Editing a nanobody against a Ruegeria phosphopantetheine-binding protein

Our target is a phosphopantetheine-binding protein from Ruegeria, possibly a single domain of it: MEKRPTLETIRKDVLSFLDDVPDDHENLLDYGLNSIEFMTLVARWEAKGIRADFNSLARNPTMGAILSVLGDQLAAAGDLIDG

Our starting nanobody, numbered sequentially along its chain, is: QVQLVESGGGLVQTGGSLRLSCAASGRTSNIDAFGWFRQAPGKEREFVSSIDTSRGKTFYANSVKGRFTISRDNAKNTVYLQMNSLKAEDTAVYYCAAVETISDDDGNRVMQFYWGQGTQVTVSS

Modelled complex:
Amino acid sequence: MEKRPTLETIRKDVLSFLDDVPDDHENLLDYGLNSIEFMTLVARWEAKGIRADFNSLARNPTMGAILSVLGDQLAAAGDLIDG
Amino acid sequence: QVQLVESGGGLVQTGGSLRLSCAASGRTSNIDAFGWFRQAPGKEREFVSSIDTSRGKTFYANSVKGRFTISRDNAKNTVYLQMNSLKAEDTAVYYCAAVETISDDDGNRVMQFYWGQGTQVTVSS
């Protein structure tokens, strides 16, 4: 299994596709994230053992939603969460 | 609004090959990307591969890199998945997906996924 991600790692993954840093409630599609980049992020997280709910995130593509959904999974997997 | 029809699934031996096709029809001009996902019995649907419609950039799950190739016919709205060196772990229903960017009721941009009905791939030893 790949190294476990942290919330900071997840944030950096998303920001790597953007020129600017949106507010956590702002829509990532308005800041340049496209559908293929979104699928790429999902694939990265799945390779690290996270089961991403991409349908839910696709309908609310914000940093806040991503960190909330993935953070809940990381917390639930307590012995696998470490930065 | 977008219909996706997969074909090409079947029974194949370990080490064999299959080529899946996905024909898209309907209102397809706004599709940003196509992808393949798969779902094995008792498991969640997982990403396999994707291709964007603008430049043809491709992505693959680590479990299929080097064995599977996604491609798109420029003259048709048809996407293919060439699957080589098949393993028992590749047994699943394979779904074609298409994605477009739309506005929701509040005017926010969101992604809309469309799914095919799936085609069964069974890899036997």
């Amino acid at each position: 299994m790949e190294k476990r991600p942290t919330l900071e790692t997840i944030r950096k993954d998303v920001l790597s596709f953007l020129d600017d840093v949106p507010d956590d409630h702002e829509n990532l599609l308005d800041y340049g994230l496209n559908s293929i980049e979104f699928m790429t992020l999902v694939a990265r997280w799945e390779a690290k053992g996270i089961r991403a709910d991409f349908n839910s995130l696709a309908r609310n593509p914000t940093m806040g939603a991503i960190l909330s959904v993935l953070g809940d999974q990381l917390a639930a997997a307590g012995d696998l969460i470490d930065g | 609004q977008v219909q996706l029809v997969e074909s090409g699934g079947g029974l194949v031996q370990t080490g064999g090959s299959l080529r899946l096709s996905c024909a898209a029809s309907g209102r397809t001009s706004n599709i940003d990307a196509f992808g393949w996902f798969r779902q094995a019995p008792g498991k969640e649907r997982e990403f396999v591969s994707s291709i964007d419609t603008s430049r043809g950039k491709t992505f693959y799950a680590n479990s299929v890199k080097g064995r599977f190739t996604i491609s798109r016919d420029n003259a048709k709205n048809t996407v293919y998945l060439q699957m080589n060196s098949l393993k028992a772990e590749d047994t699943a229903v394979y779904y074609c997906a298409a994605v477009e960017t739309i506005s929701d009721d509040d005017g926010n941009r969101v992604m809309q996924f469309y799914w095919g009905q799936g085609t069964q791939v069974t890899v036997s030893s």

All structures and binding effects here are model predictions, and experiments might show something different.

We begin with lysine 57 to tyrosine, arginine 109 to serine and valine 110 to threonine. Lys57 has no steady contact. Arg109 hydrogen-bonds to target Asn27 and Leu29 and forms a salt bridge with target Asp30, while Val110 rests on target Arg59. Compared with the start, this binder loses predicted affinity. It has no reliable placement, so we can only suspect that these CDR3 loop contacts matter.

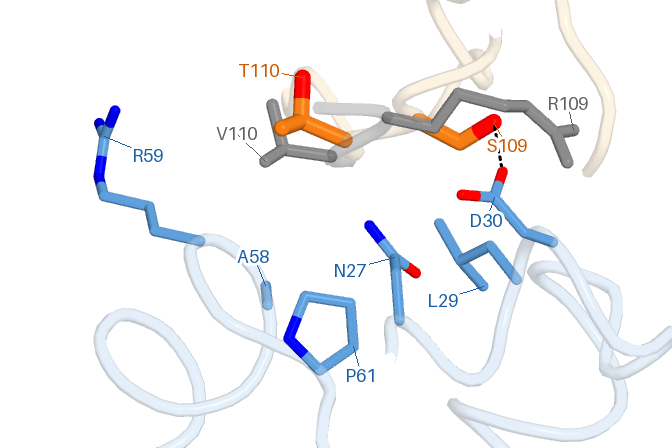
Arginine 109 to serine and valine 110 to threonine near target Asn27, Leu29, Asp30 and Arg59, with old side chains gray, new ones orange and target residues blue. In every panel, a dashed line is a polar contact in that particular model; only those that persist from model to model count as bonds in the text.

Next we try alanine 33 to serine, threonine 53 to isoleucine and isoleucine 102 to phenylalanine. Ala33 grazes target Ile36 and Met39, and the others make no lasting contact. Predicted binding is enhanced, and this becomes our working design. Ser33 hydrogen-bonds to target Ser35, Ile53 stays free, and Phe102 lies against target Arg59, which binder Gln112 now hydrogen-bonds to as well. An added hydroxyl and a ring beside arginine plausibly outweigh the accompanying loss of the Arg109 salt bridge.

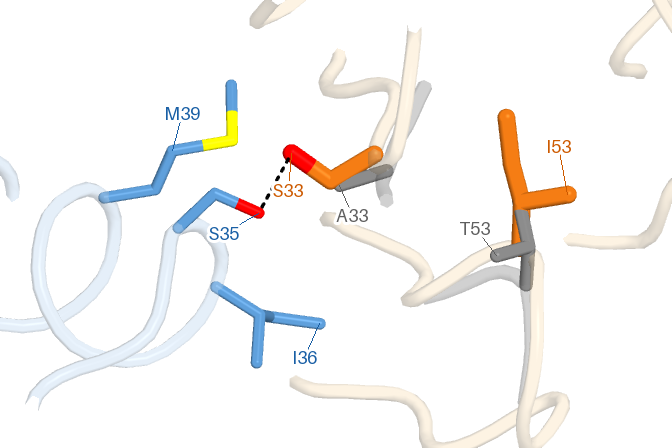
Alanine 33 to serine and threonine 53 to isoleucine, with target Ser35, Ile36 and Met39.

Now take aspartate 32 to glutamate, serine 33 to alanine and arginine 55 to glutamate. The first two both hydrogen-bond to target Ser35, while Arg55 has no steady partner. The complex is predicted to be less stable. Both bonds disappear, as does the one from binder Arg109 to the target Leu29 backbone. Alanine has no hydroxyl, and glutamate probably reaches too far.

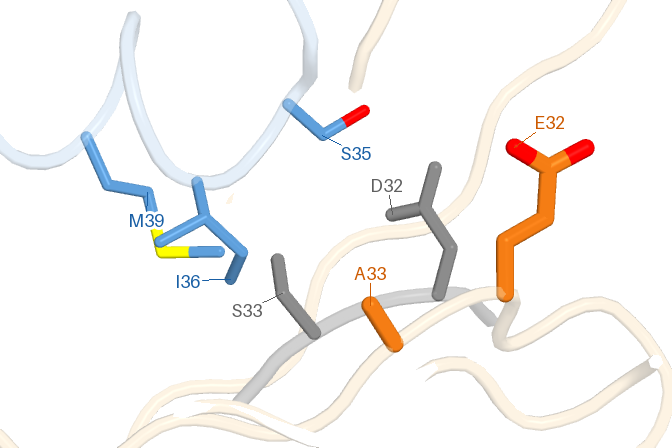
Serine 33 to alanine and aspartate 32 to glutamate, with target Ser35, Ile36 and Met39.

Our next edits are asparagine 108 to histidine, valine 110 to aspartate and methionine 111 to tryptophan. Asn108 brushes target Asn27, and Val110 touches target Arg59. Met111 nestles among target Leu29, Ser35, Phe38 and Ala58, pairing backbones with the last. Predicted affinity declines sharply from the working design. No dependable complex emerges; perhaps rigid tryptophan cannot fit where flexible methionine does.

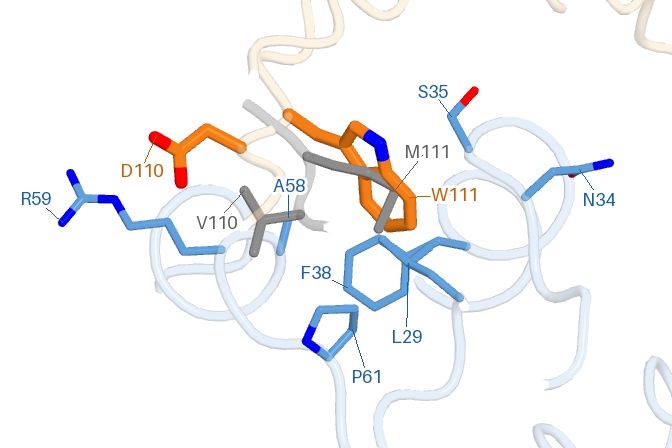
Methionine 111 to tryptophan and valine 110 to aspartate, with target Leu29, Ser35, Phe38, Ala58 and Arg59.

Consider isoleucine 31 to leucine, phenylalanine 34 to tyrosine and threonine 101 to valine. Ile31 has no steady contact, Phe34 skims target Met39, and Thr101 skims target Leu29 and Ser35. This is a much stronger predicted hit, and we keep all three edits. The new residues touch the target as little as the old. Binder Asp32 and Ser33 gain packing on target Ser35 and Ile36, while binder Ser50 and Val99 lose some. The CDR1 loop may sit better, but the contacts do not explain so large a gain.

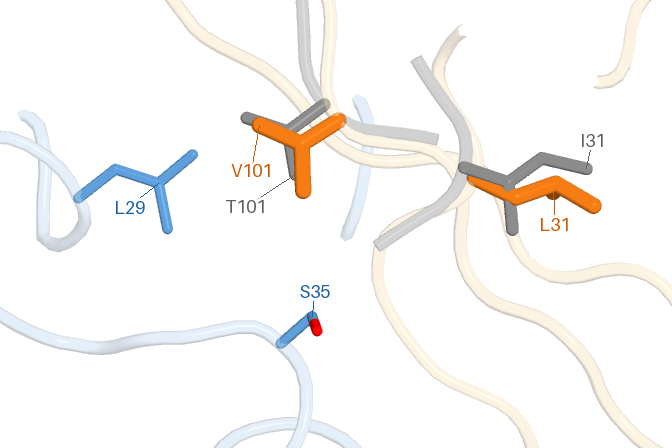
Threonine 101 to valine and isoleucine 31 to leucine, with target Leu29 and Ser35.

We turn to glycine 35 to isoleucine, arginine 109 to glutamine and glutamine 112 to arginine. Gly35 hardly reaches target Met39, Arg109 holds target Asn27 and Leu29, and Gln112 hydrogen-bonds to target Asn55 and Arg59. Against the working design, we see a large loss of predicted affinity. Ile35 does pack on target Met39, but Gln109 loses the bond to the Leu29 backbone. Arg112 trades its hydrogen bonds for a positive charge beside target Arg59, which is likely repulsive.

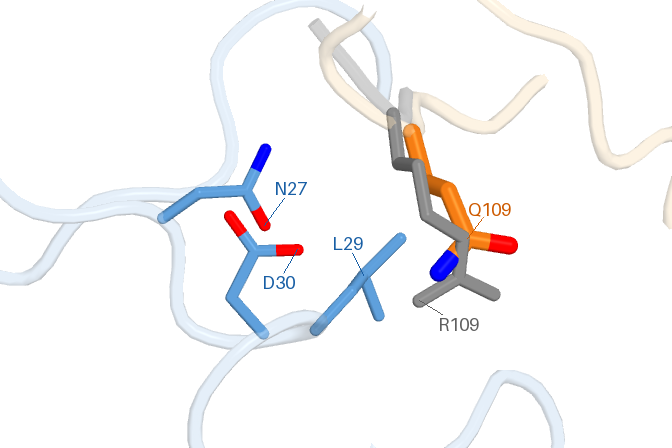
Arginine 109 to glutamine, with target Asn27, Leu29 and Asp30.

Then come arginine 55 to glycine, lysine 57 to isoleucine and aspartate 106 to serine, none at a position in steady contact. Predicted binding is essentially unaltered, and the working design stays. The replacements find no partners either, which probably explains why removing these charges matters so little.

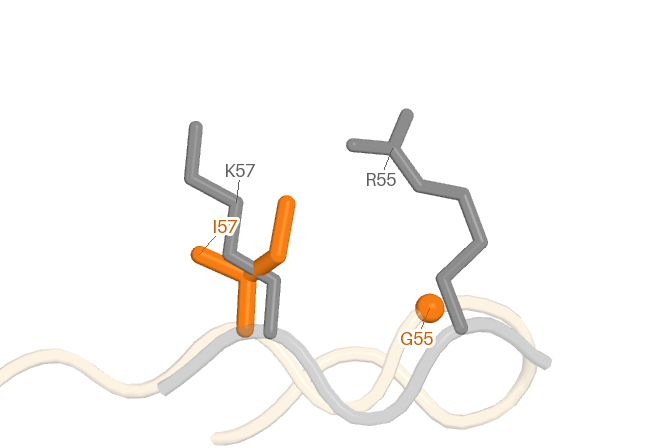
Arginine 55 to glycine and lysine 57 to isoleucine, with no target residue near enough to draw.

Now we try phenylalanine 59 to glycine, asparagine 108 to histidine and phenylalanine 113 to methionine. Binder Phe59 leans on target Ile36, and Asn108 brushes target Asn27. Phe113 packs against target Phe38 and Met39, its backbone bonded to target Asn55. The modelled complex is about equally stable, so we carry nothing forward. Gly59 loses contact and His108 remains peripheral. Met113 keeps the backbone bond and meets target Met39 and Phe54, while binder Val99 and Met111 also reach Phe54. This hydrophobic repacking may offset the losses.

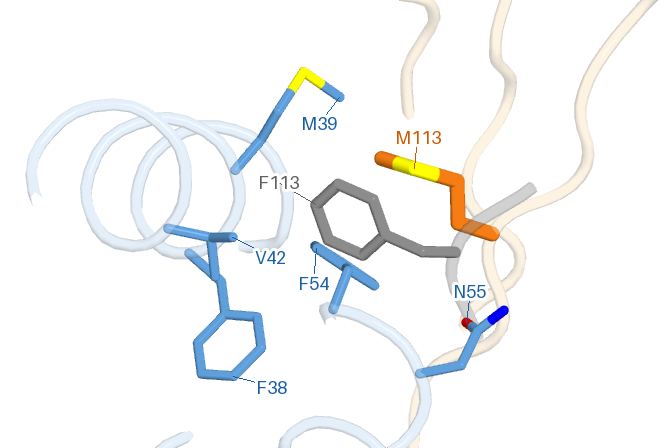
Phenylalanine 113 to methionine, with target Phe38, Met39, Phe54 and Asn55.

The next trial combines lysine 57 to isoleucine, glutamate 100 to valine and serine 103 to arginine, again at positions without lasting contacts. Predicted affinity improves, giving us a new working design. Only Ile57 touches the target, at Ile36. Binder Phe37 and Arg45 gain target Phe54, and binder Ser50 gains target Met39, though some packing on target Ile36 and Ala43 is lost. Better hydrophobic coverage is a plausible reason, but Ile57 made no contact in its earlier trial, so we cannot credit it alone.

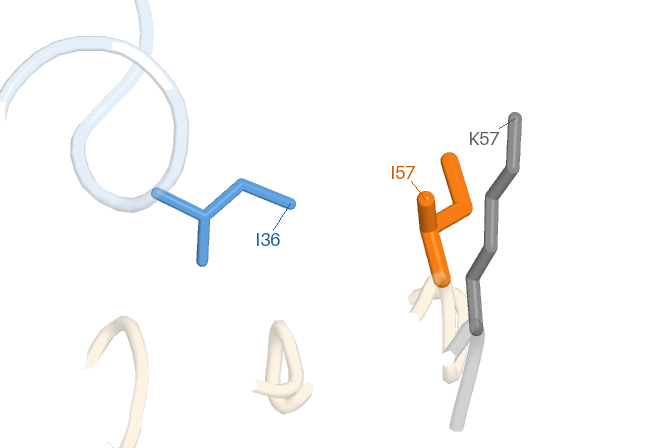
Lysine 57 to isoleucine, with target Ile36.

Take asparagine 108 to tyrosine, methionine 111 to tyrosine and glutamine 112 to leucine. Asn108 is marginal, Met111 sits between target Leu29, Phe38 and Ala58, and Gln112 bonds to target Asn55 and Arg59. This is a far weaker predicted hit, and its placement is uncertain. Once more an aromatic at binder position 111 may not fit, and leucine cannot supply glutamine's side-chain hydrogen bonds.

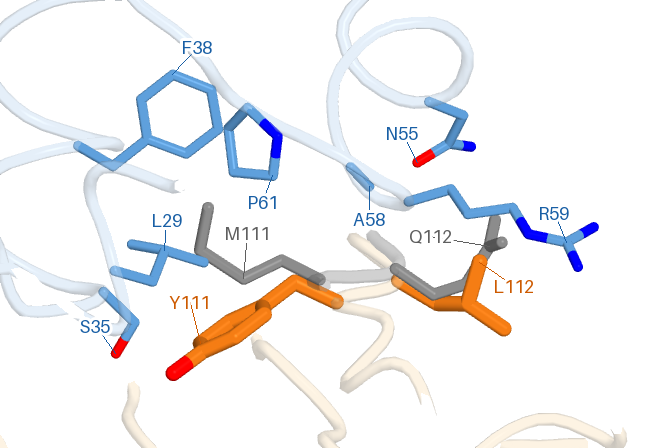
Methionine 111 to tyrosine and glutamine 112 to leucine, with target Leu29, Phe38, Asn55, Ala58 and Arg59.

We move to serine 33 to tyrosine, tyrosine 34 to tryptophan and arginine 55 to proline. Ser33 bonds to target Ser35, while Tyr34 and Arg55 just graze target Met39 and Asn34, respectively. Relative to the working design, predicted affinity drops steeply. Tyr33 packs on target Ile36, and the other two lose touch. Neither Tyr33 nor binder Asp32 bonds to target Ser35, suggesting that the added bulk disrupts this polar anchor despite new framework packing elsewhere.

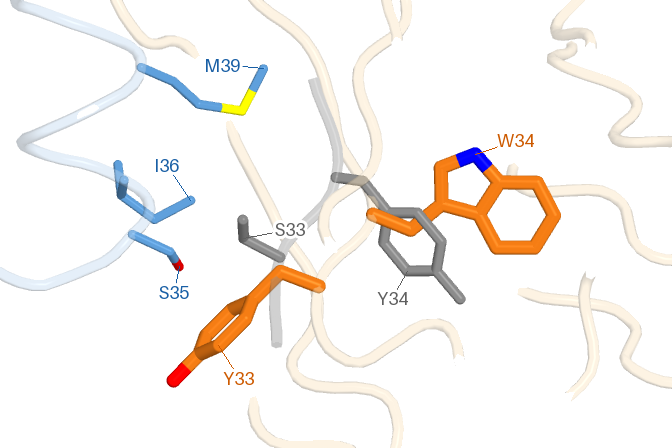
Serine 33 to tyrosine and tyrosine 34 to tryptophan, with target Ser35, Ile36 and Met39.

Next are serine 33 to threonine, serine 50 to tyrosine and isoleucine 57 to glutamate. The old residues contact target Ser35, Met39 and Ile36, in that order. Predicted binding is greatly reduced. The binder shifts: Thr33 and Tyr50 settle on target Ile36, the bond from position 33 vanishes, and Glu57 touches nothing steadily. Binder Glu44 also approaches the like-charged target Glu2. Crowding may drive the shift, and glutamate is a poor partner for a hydrophobic patch.

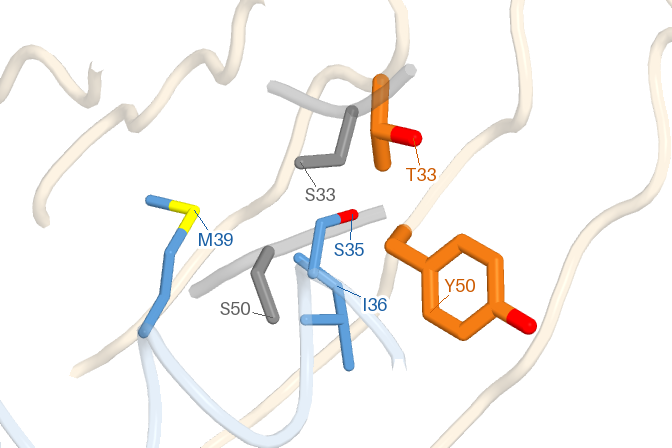
Serine 33 to threonine and serine 50 to tyrosine, with target Ser35, Ile36 and Met39.

Consider tyrosine 34 to glutamate, serine 50 to threonine and asparagine 108 to isoleucine. Tyr34 skims target Met39, Ser50 packs against it, and Asn108 skims target Asn27. The computed complex is much less stable. Glu34 loses contact, Ile108 stays marginal, and Thr50 touches both target Ile36 and Met39. However, binder Phe37 and Arg45 leave target Phe54, and binder Ile57 leaves Ile36. Perhaps the ring at position 34 supports the binder's shape, or the extra methyl at 50 disturbs the fit.

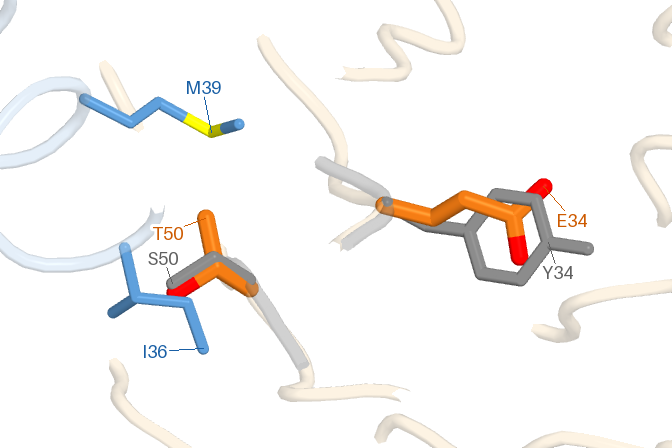
Serine 50 to threonine and tyrosine 34 to glutamate, with target Ile36 and Met39.

Now come aspartate 32 to serine, glycine 35 to leucine and valine 110 to threonine. Asp32 bonds to and packs on target Ser35, Gly35 lies near target Met39, and Val110 covers target Arg59 and Pro61. Predicted affinity falls far below the working design. Ser32 keeps the bond, Leu35 reaches target Met39, and Thr110 adds bonds to the backbone of target Ala58 and Arg59. Yet binder Arg45, Ser50 and Phe102 all lose packing. As with isoleucine earlier, a side chain replacing Gly35 may act as a wedge.

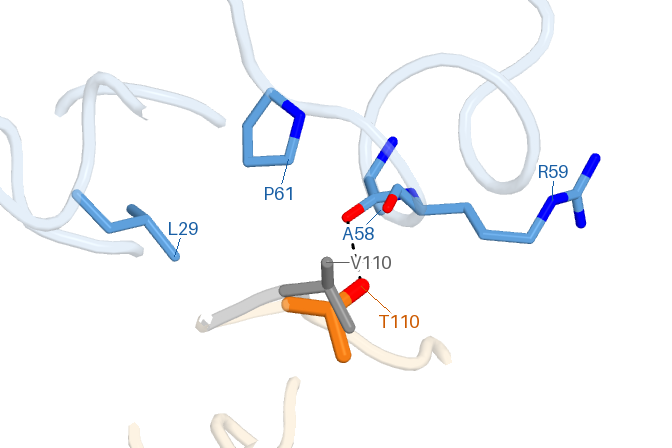
Valine 110 to threonine, with target Ala58, Arg59 and Pro61.

We try arginine 55 to aspartate, valine 99 to isoleucine and aspartate 105 to serine. Arg55 grazes target Asn34, Val99 rests on target Ser35, and Asp105 has no steady partner. The result is a much weaker predicted hit. Asp55 and Ser105 make no contact, while Ile99 adds target Met39. Contacts with target Phe54 and Ile36 are lost elsewhere, so even slight extra bulk may hold the surfaces apart.

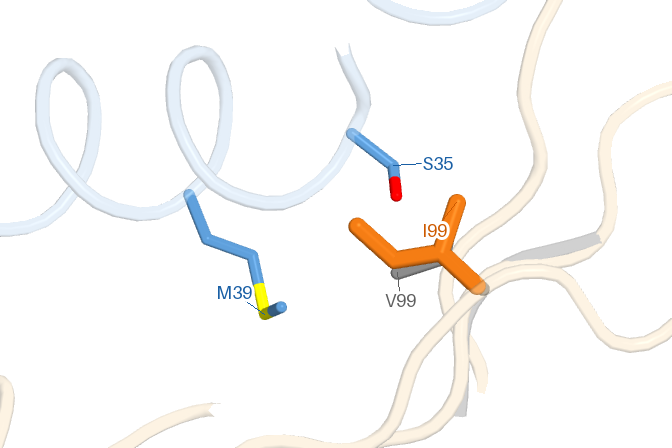
Valine 99 to isoleucine, with target Ser35 and Met39.

Take isoleucine 57 to valine, arginine 109 to serine and phenylalanine 113 to leucine. Ile57 touches target Ile36, Arg109 holds target Asn27 and Leu29, and Phe113 spans target Phe38, Met39, Phe54 and Ala58. Compared with the working design, predicted affinity suffers a large loss. Val57 and Leu113 scarcely reach the target, and Ser109 swaps the Leu29 backbone bond for one to target Asp30. The salt bridge from binder Arg45 to target Glu46 also goes. Leucine may lack the reach that phenylalanine and methionine offer.

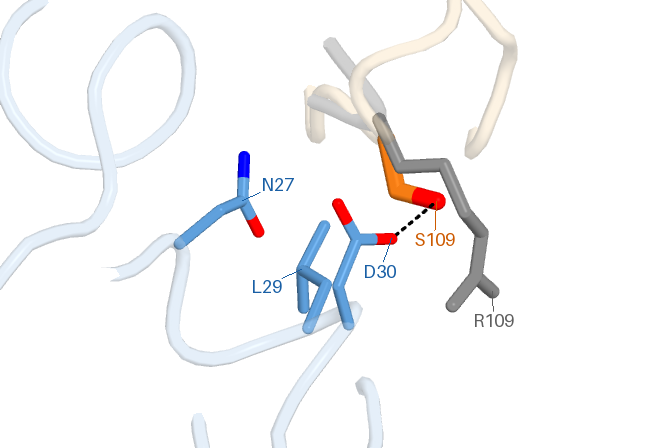
Arginine 109 to serine, with target Asn27, Leu29 and Asp30.

Our best design is therefore the one that gained Ile57, Val100 and Arg103, on top of Ser33, Ile53 and Phe102, then Leu31, Tyr34 and Val101. It is predicted to bind far better than the start, with a confidently modelled interface: QVQLVESGGGLVQTGGSLRLSCAASGRTSNLDSYGWFRQAPGKEREFVSSIDISRGITFYANSVKGRFTISRDNAKNTVYLQMNSLKAEDTAVYYCAAVVVFRDDDGNRVMQFYWGQGTQVTVSS

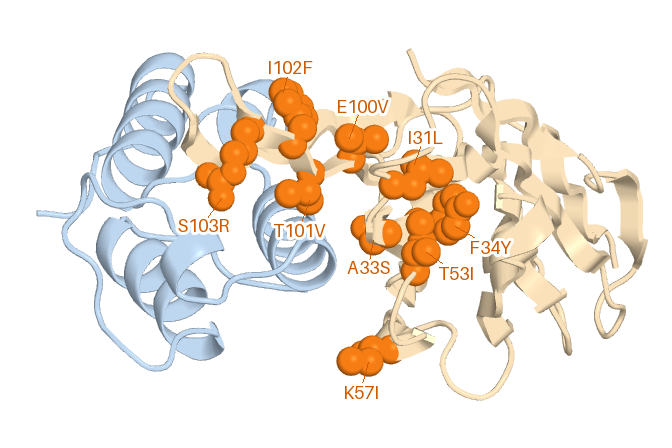
The whole final complex, target pale blue and binder pale orange, with side chains that differ from the start as orange spheres.

So what does this target want? Our edits came in groups, so individual preferences are inferences. The predictions favor hydrophobic cover for its helical face: flexible Met111 against target Leu29, Phe38 and Ala58, far-reaching Phe113 or perhaps methionine near target Met39 and Phe54, and framework Phe37, Phe47 and Trp115 alongside. They favor short hydrogen-bonding partners, Asp32 and Ser33, for target Ser35, and Ile57 beside target Ile36. At the rim, they favor Arg109 for the target Leu29 backbone, Arg45 for target Glu46, and uncharged Phe102, Val110 and Gln112 around target Arg59.

The predictions argue against aromatics at binder position 111, positive charge at 112, losing the ring at 34, and extra bulk at 33, 35, 50 and 99, where a new local contact repeatedly comes with lost contacts elsewhere.